# Shaping an antibody against a glyoxalase-like protein

An aspartate on a helix, with a histidine one turn away, marked this site on a glyoxalase-like domain-containing protein from Bacillota. The binder was an antibody Fv.

Target sequence: MTKIIKLFKFGGKIMSETKNDKDFSIRICSIVIDCKDANTLADFYANLLGWQKHADNPEWISVRKPGIYPFLLFQEEAYYKAPVWPDTPNEQQKSIHFDFAVSDVKKAIHHAIDCGATVAPVQFSEDWTVMIDPAGHPFCICQG

Starting Fv: VH: EVQLVESGGGLIQPGGSLRLSCAASGLTEGLLKMSWVRQAPGKGLEWVSVIVTDELLDYADSVKGRFTISRDNSKNTLYLQMNSLRAEDTAVYYCARLRYEPDSWGQGTLVTVSS VL: DIQMTQSPSSLSASVGDRVTITCQASQDVMFLVNWYQQKPGKAPKLLIYDIDTLQTGVPSRFSGSGSGTDFTFTISSLQPEDIATYYCQQTFSPEGTFGQGTRLEIK

In silico complex, binder last:
Amino acid sequence: MTKIIKLFKFGGKIMSETKNDKDFSIRICSIVIDCKDANTLADFYANLLGWQKHADNPEWISVRKPGIYPFLLFQEEAYYKAPVWPDTPNEQQKSIHFDFAVSDVKKAIHHAIDCGATVAPVQFSEDWTVMIDPAGHPFCICQG
Amino acid sequence: EVQLVESGGGLIQPGGSLRLSCAASGLTEGLLKMSWVRQAPGKGLEWVSVIVTDELLDYADSVKGRFTISRDNSKNTLYLQMNSLRAEDTAVYYCARLRYEPDSWGQGTLVTVSS
Amino acid sequence: DIQMTQSPSSLSASVGDRVTITCQASQDVMFLVNWYQQKPGKAPKLLIYDIDTLQTGVPSRFSGSGSGTDFTFTISSLQPEDIATYYCQQTFSPEGTFGQGTRLEIK
Repeated sequence: MTKIIKLFKFGGKIMSETKNDKDFSIRICSIVIDCKDANTLADFYANLLGWQKHADNPEWISVRKPGIYPFLLFQEEAYYKAPVWPDTPNEQQKSIHFDFAVSDVKKAIHHAIDCGATVAPVQFSEDWTVMIDPAGHPFCICQG
Repeated sequence: EVQLVESGGGLIQPGGSLRLSCAASGLTEGLLKMSWVRQAPGKGLEWVSVIVTDELLDYADSVKGRFTISRDNSKNTLYLQMNSLRAEDTAVYYCARLRYEPDSWGQGTLVTVSS
Repeated sequence: DIQMTQSPSSLSASVGDRVTITCQASQDVMFLVNWYQQKPGKAPKLLIYDIDTLQTGVPSRFSGSGSGTDFTFTISSLQPEDIATYYCQQTFSPEGTFGQGTRLEIK
């Protein structure tokens, strides 16, 4: 391996020493999404994004587009419990979520609904719309 | 252009069963979200059922447990299996792809439940 | 279920009149409201989607307005061919509930 990385940058200001030939790199290869029914949830995101579903391993269903990272991976959890929206004390809390930037918000909301999402009953902003995926995960549609 | 054609309606006695079919043509994205909507004679439109995927589907309370929506994507055909039919199920049944642009409706098929 | 309460149930007007039909949702449905025209013996036809956007080929005398829970459908100058029953629909939830309809007649 002969890749050389010449520069680190943090906030455009303070950088520690850059490296010699033994630099390392990090990238997000996949995002794992917990659910009760991986096939159903994978179908939703494949249809939403126009990406390909791959069920090569029954324990790890993926949704991906060639050359695009990260992959989406869908993992069935025996004790999966959908988040409660909006946030409510002592109920299952939401965690990491997607923000999807779209060219047309109304068309994207309709497309998401046609794929199996619902509109979250409580909205807090005019700048984004909260949707609920088939597993109960909230996600946002934003004007890009 | 999407075209939807319903079939399978007819006259049936209470307690009987019918299976409605909706043949779709001109689809570019497959069936995706499909609905059944009915209209009793002289009455308004009533949503009956929706299917988004084989696992994401729902029914009006008035038909839940008696009707089953399904589809065969290889034939671009939507189905409504109607069991335990009642007089109040008498209506024209439309299949519809209720997208905001464009929507598509079949011509409707009449189901009459009468003893 | 989201209820769509449509008013009036029937309406009689003269050619050239401005016609207004209202629809009230039982909860906030955002912009997800459609208006349909249905002539006797025919399937419904989408006229307006997302409150105020005219479907392709629909005459400009048709319009829609509203927000949240209160929505209005207007024909600015009634024409003889506008005899029909008109329905609102919410598309916020999967059940896509319709209003009960407004039968429009020409005097």

Numbering is sequential along each chain; binder residues are labelled heavy or light. Initially the aspartate, target D114, paired with heavy R99, while target H110 hydrogen-bonded to light D50. Every structure and outcome here was computed, and none was measured.

## 1. Heavy K33R/V52I/R99Y

Relative to the starting sequence, heavy K33R/V52I/R99Y weakened the predicted interaction. Heavy R33 in CDR-H1 stayed against target D114, and heavy I52 in CDR-H2 reached target G116 as well as C115. In CDR-H3, tyrosine replaced the salt bridge to D114 with simple packing, a plausible source of the loss.

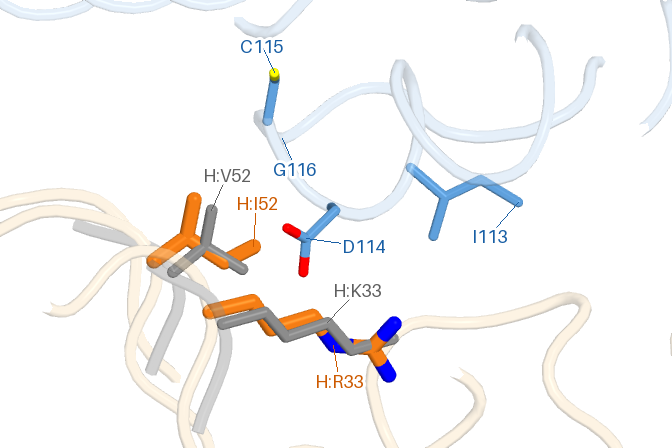
Heavy V52I/K33R beside target I113 to G116, with old side chains gray, new ones orange and target residues blue. Only one of the repeated predictions is pictured each time, with dashes for its possible hydrogen bonds; the discussion ignores those that don't recur across predictions.

## 2. Light F31G/L32P/T91V

According to the structural model, light F31G/L32P/T91V greatly decreased binding, leaving no reliable pose. Light F31 had rested on target K106 and I109, while light L32 and T91 grazed target H110 and I113. Losing the ring and placing glycine beside proline may have disordered CDR-L1.

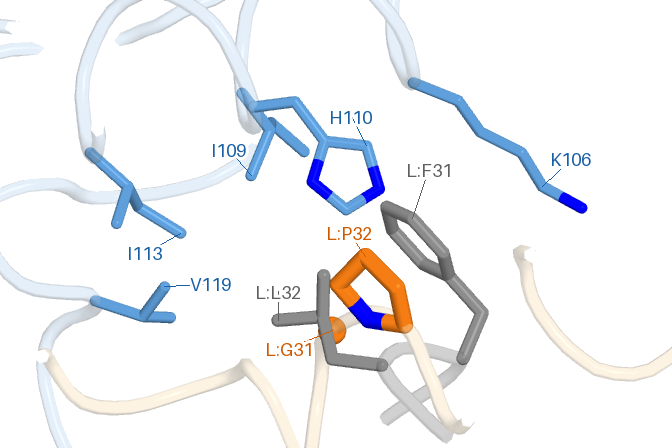
Light F31G/L32P laid onto the parent pose near target K106, I109 and H110.

## 3. Light F31G/F92I

When light F31G/F92I was modeled, the complex was destabilized. Glycine gave up the packing on target K106 and I109. In CDR-L3, light I92 still met target V119 and added a hydrogen bond between their backbones, but neither this nor new packing elsewhere apparently compensated.

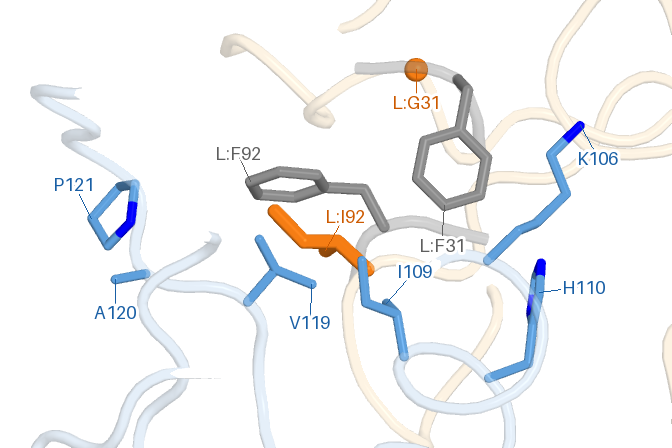
Light F92I/F31G with target K106, I109 and V119.

## 4. Light M30F/T91G/F92L

For light M30F/T91G/F92L, predicted affinity was similar to that of the parent sequence, which was retained. Light F30 settled onto target V119 and T129, which methionine had only brushed, and light L92 still covered V119. Light G91 lost a faint touch on target H110. Small gains and losses may have cancelled.

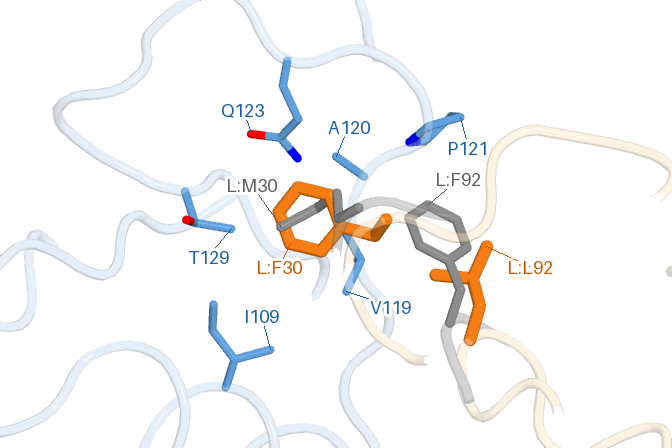
Light M30F/F92L with target V119, P121 and T129.

## 5. Light L32I/D50N/P94Y

Compared with the parent sequence, light L32I/D50N/P94Y made the predicted interaction far weaker. Light D50 in CDR-L2 had hydrogen-bonded to target H110, light P94 had lain against target T118, and light L32 had skimmed the helix. The variant could not be placed confidently, so the costly change was unclear.

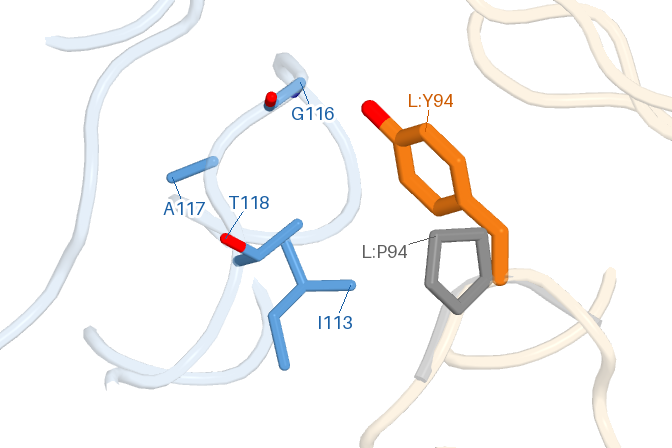
Light P94Y superimposed on the parent pose near target G116 and T118.

## 6. Heavy R99Y, light M30S/T91D

In the model, heavy R99Y with light M30S/T91D sharply decreased binding, and no dependable pose emerged. Both light positions had made only glancing contacts. Removing a positive partner of target D114 while adding an acid near the same helix may have spoiled the charge match.

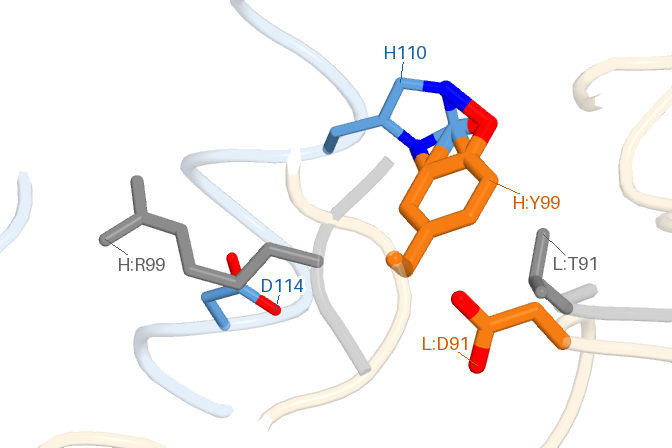
Light T91D and heavy R99Y with target H110 and D114.

## 7. Heavy Y100F, light L32I

When heavy Y100F and light L32I were modeled, the complex was strongly destabilized. Heavy F100 still lay on target K107 and H110, and light I32 remained marginal. The edits only removed a hydroxyl and moved a branch point, and the contacts did not explain so large a loss.

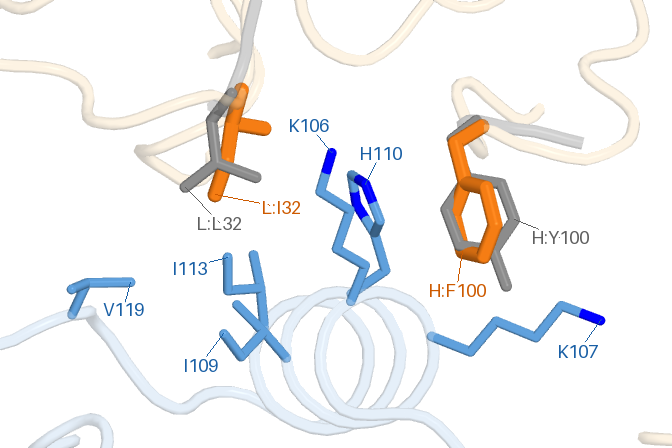
Heavy Y100F and light L32I with target K107, H110 and I113.

## 8. Heavy Y100R, light F92L

With heavy Y100R and light F92L, predicted affinity fell below that of the parent sequence. Heavy R100 kept target K107 and H110 as neighbors, and light L92 kept target V119. However, two aromatic rings were gone, and arginine beside lysine may have introduced repulsion.

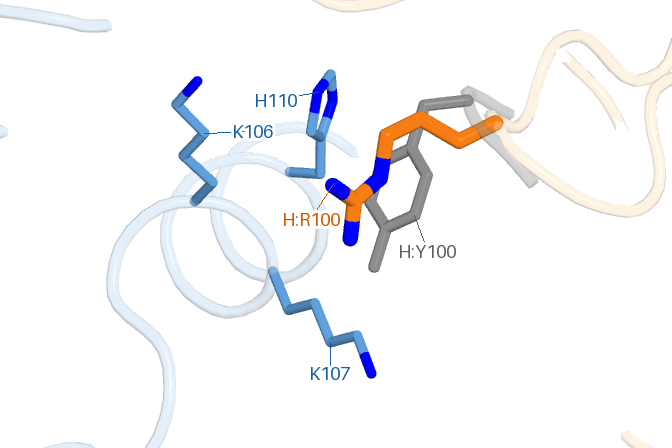
Heavy Y100R with target K106, K107 and H110.

## 9. Heavy K33R/E55T, light V33F

Relative to the parent sequence, heavy K33R/E55T with light V33F strengthened the predicted interaction, and all three edits were carried forward. Heavy E55 had sat near another acid, target D37; threonine removed that likely repulsion and hydrogen-bonded to target T40. Heavy R33 stayed on target D114, packed against I113 and hydrogen-bonded to its backbone. Light F33 made no lasting contact, though neighboring light L32 now pressed on target I109. No single edit could be credited.

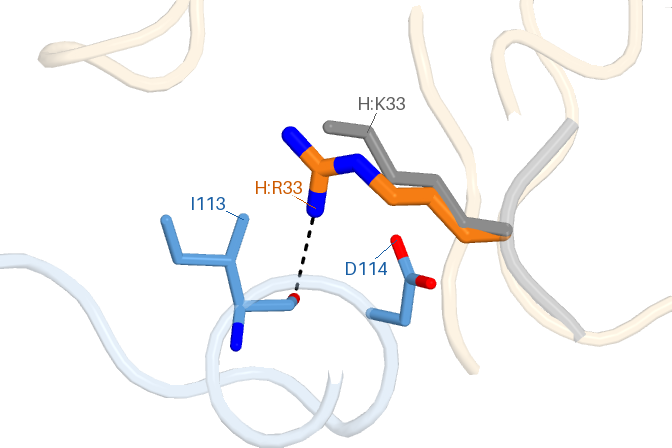
Heavy K33R with target I113 and D114.

## 10. Heavy R99Y, light M30R/F92L

According to the model, heavy R99Y with light M30R/F92L decreased binding against the new parent sequence. Light R30 only skimmed the target, and light L92 stayed on target V119. Heavy Y99 touched target D114 without the salt bridge, and nothing evident replaced that attraction.

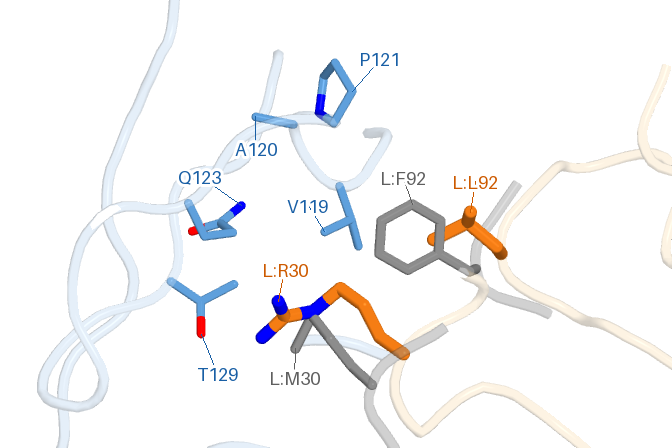
Light F92L/M30R with target V119, Q123 and T129.

## 11. Heavy V52I, light G96I

When heavy V52I and light G96I were modeled, the complex was stabilized, and both edits were kept. Heavy I52 touched target C115, whereas valine had also reached G116. Light I96, like the glycine, had no steady target contact. Heavy R33 and light L32 lost their packing on target I113 and I109, respectively. These contacts left the gain unexplained.

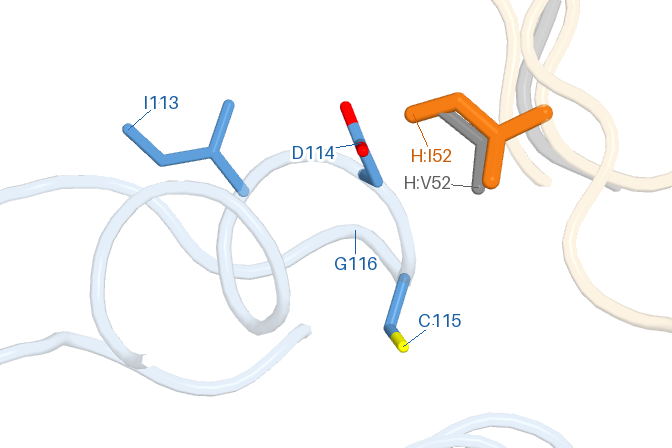
Heavy V52I with target C115 and G116.

## 12. Heavy I52E, light M30T/F31Y

For heavy I52E with light M30T/F31Y, predicted affinity was far below that of the parent sequence, and the pose was uncertain. Light M30 had been peripheral. A charge where isoleucine had met target C115 could have been costly, as could a hydroxyl on the ring that had covered target K106, I109 and H110.

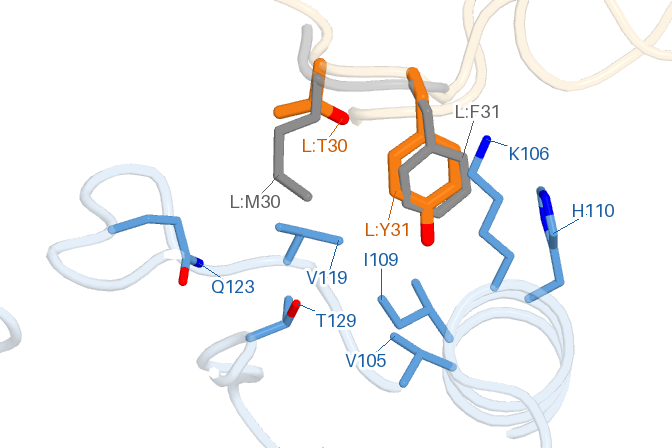
Light F31Y/M30T laid onto the parent pose near target K106, I109 and V119.

## 13. Heavy R99Y/D103E

Against the parent sequence, heavy R99Y/D103E made the predicted interaction weaker. Heavy Y99 surrendered the salt bridge and merely grazed target I113 and D114, while neither acid at heavy 103 engaged the target. Charge pairing was apparently traded for very little packing.

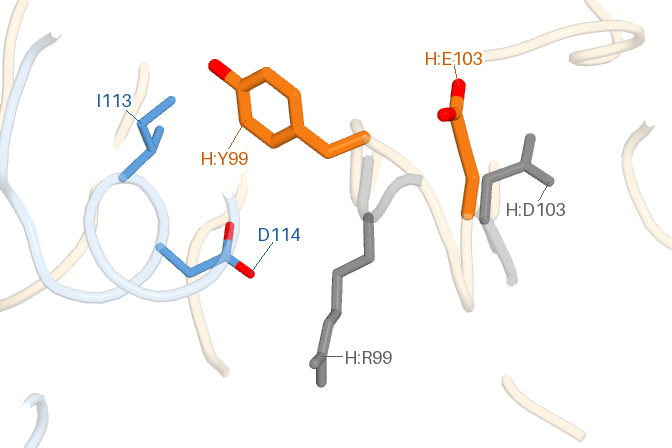
Heavy R99Y/D103E with target I113 and D114.

## 14. Heavy R99Y/P102F, light E95P

In the structural model, heavy R99Y/P102F with light E95P increased binding, and this became the parent sequence. Heavy Y99 now lay across target H110, H111 and D114, and heavy L32 gained packing on target N47, D114 and C115. Although heavy R99 was gone, D114 had a salt bridge with heavy R97. Heavy 102 and light 95 made no steady target contact before or after, but removing one proline and adding another may have reshaped the loops to seat the tyrosine.

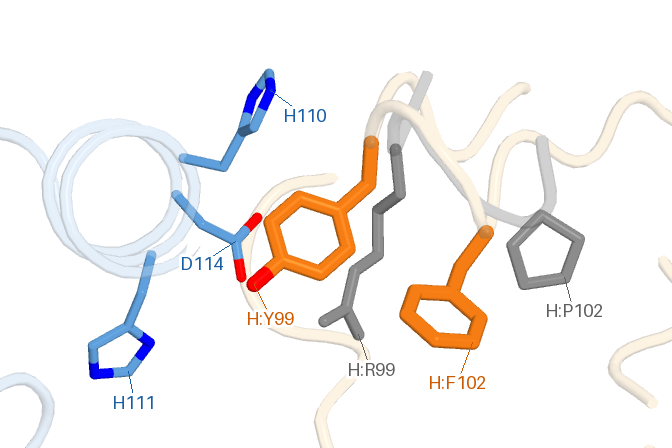
Heavy R99Y/P102F with target H110, H111 and D114.

## 15. Heavy L56Y/R97N, light F92M

When heavy L56Y/R97N and light F92M were modeled, the complex was greatly destabilized. Heavy Y56 added a hydrogen bond to the backbone of target G116, but heavy N97 lost the bridge to target D114, light M92 lost target P121, and heavy L32 lost its packing. Leaving the aspartate without a salt bridge probably contributed.

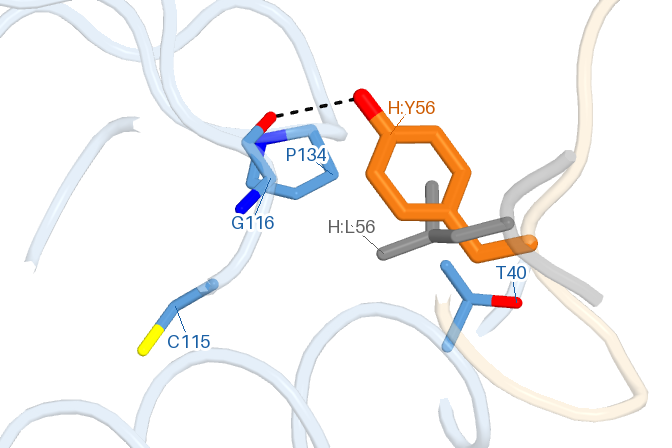
Heavy L56Y with target T40, G116 and P134.

## 16. Heavy L56N, light L32M

With heavy L56N and light L32M, predicted affinity was much lower than for the parent sequence. The polar heavy N56 kept target T40 but released P134, and light M32 shifted from target I113 to I109 and V119. Heavy L32 again lost its contacts, suggesting a wider disturbance of the fit.

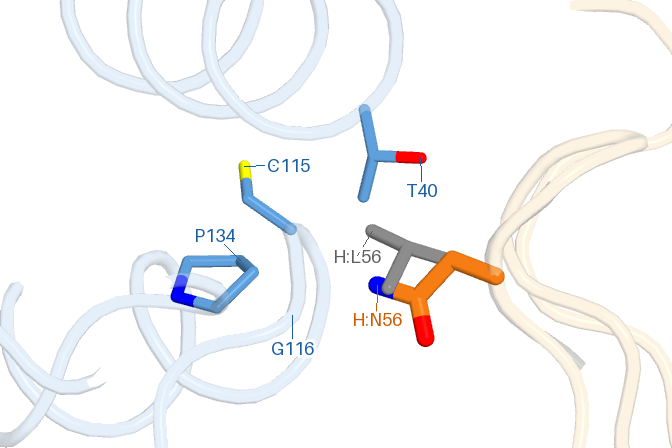
Heavy L56N with target T40 and P134.

## What the target wants

Variant 14 was the best overall, with predicted binding far stronger than at the start. It carried heavy K33R/V52I/E55T/R99Y/P102F and light V33F/E95P/G96I.

Final Fv: VH: EVQLVESGGGLIQPGGSLRLSCAASGLTEGLLRMSWVRQAPGKGLEWVSVIITDTLLDYADSVKGRFTISRDNSKNTLYLQMNSLRAEDTAVYYCARLYYEFDSWGQGTLVTVSS VL: DIQMTQSPSSLSASVGDRVTITCQASQDVMFLFNWYQQKPGKAPKLLIYDIDTLQTGVPSRFSGSGSGTDFTFTISSLQPEDIATYYCQQTFSPPITFGQGTRLEIK

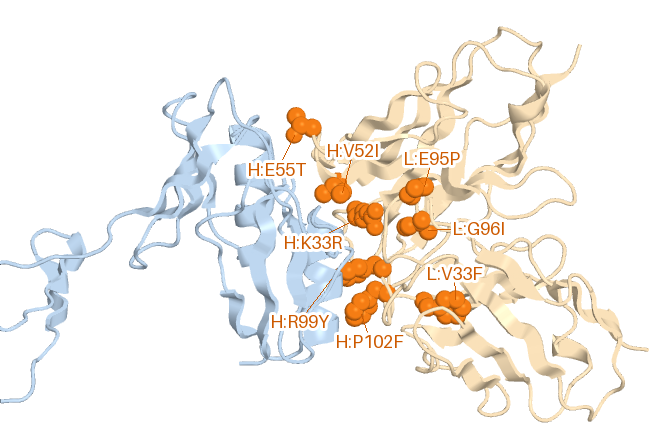
The final complex, with the target pale blue, the binder pale orange and side chains that differ from the start as orange spheres.

The predictions favored an arginine paired with target D114, finally heavy R97, with heavy L32 and R33 packed alongside. They favored aromatic rings around target H110, from heavy Y99, heavy Y100 and light F31, plus a hydrogen bond from light D50. Nonpolar side chains suited the flanks: heavy I52 on target C115, heavy L56 on target P134, light L32 on target I113, light F92 on target V119 and P121, and light P94 on target T118. Near target D37 and T40, the favored designs had a neutral threonine at heavy 55.

Since edits always came in groups, the cautions are inferences. The predictions argued against glycine at light 31, acids at heavy 52 or light 91, and replacing heavy L56, R97 or Y100 or light L32. Heavy R99Y was favored only alongside heavy P102F and light E95P, so a contact residue is best judged together with the loops around it.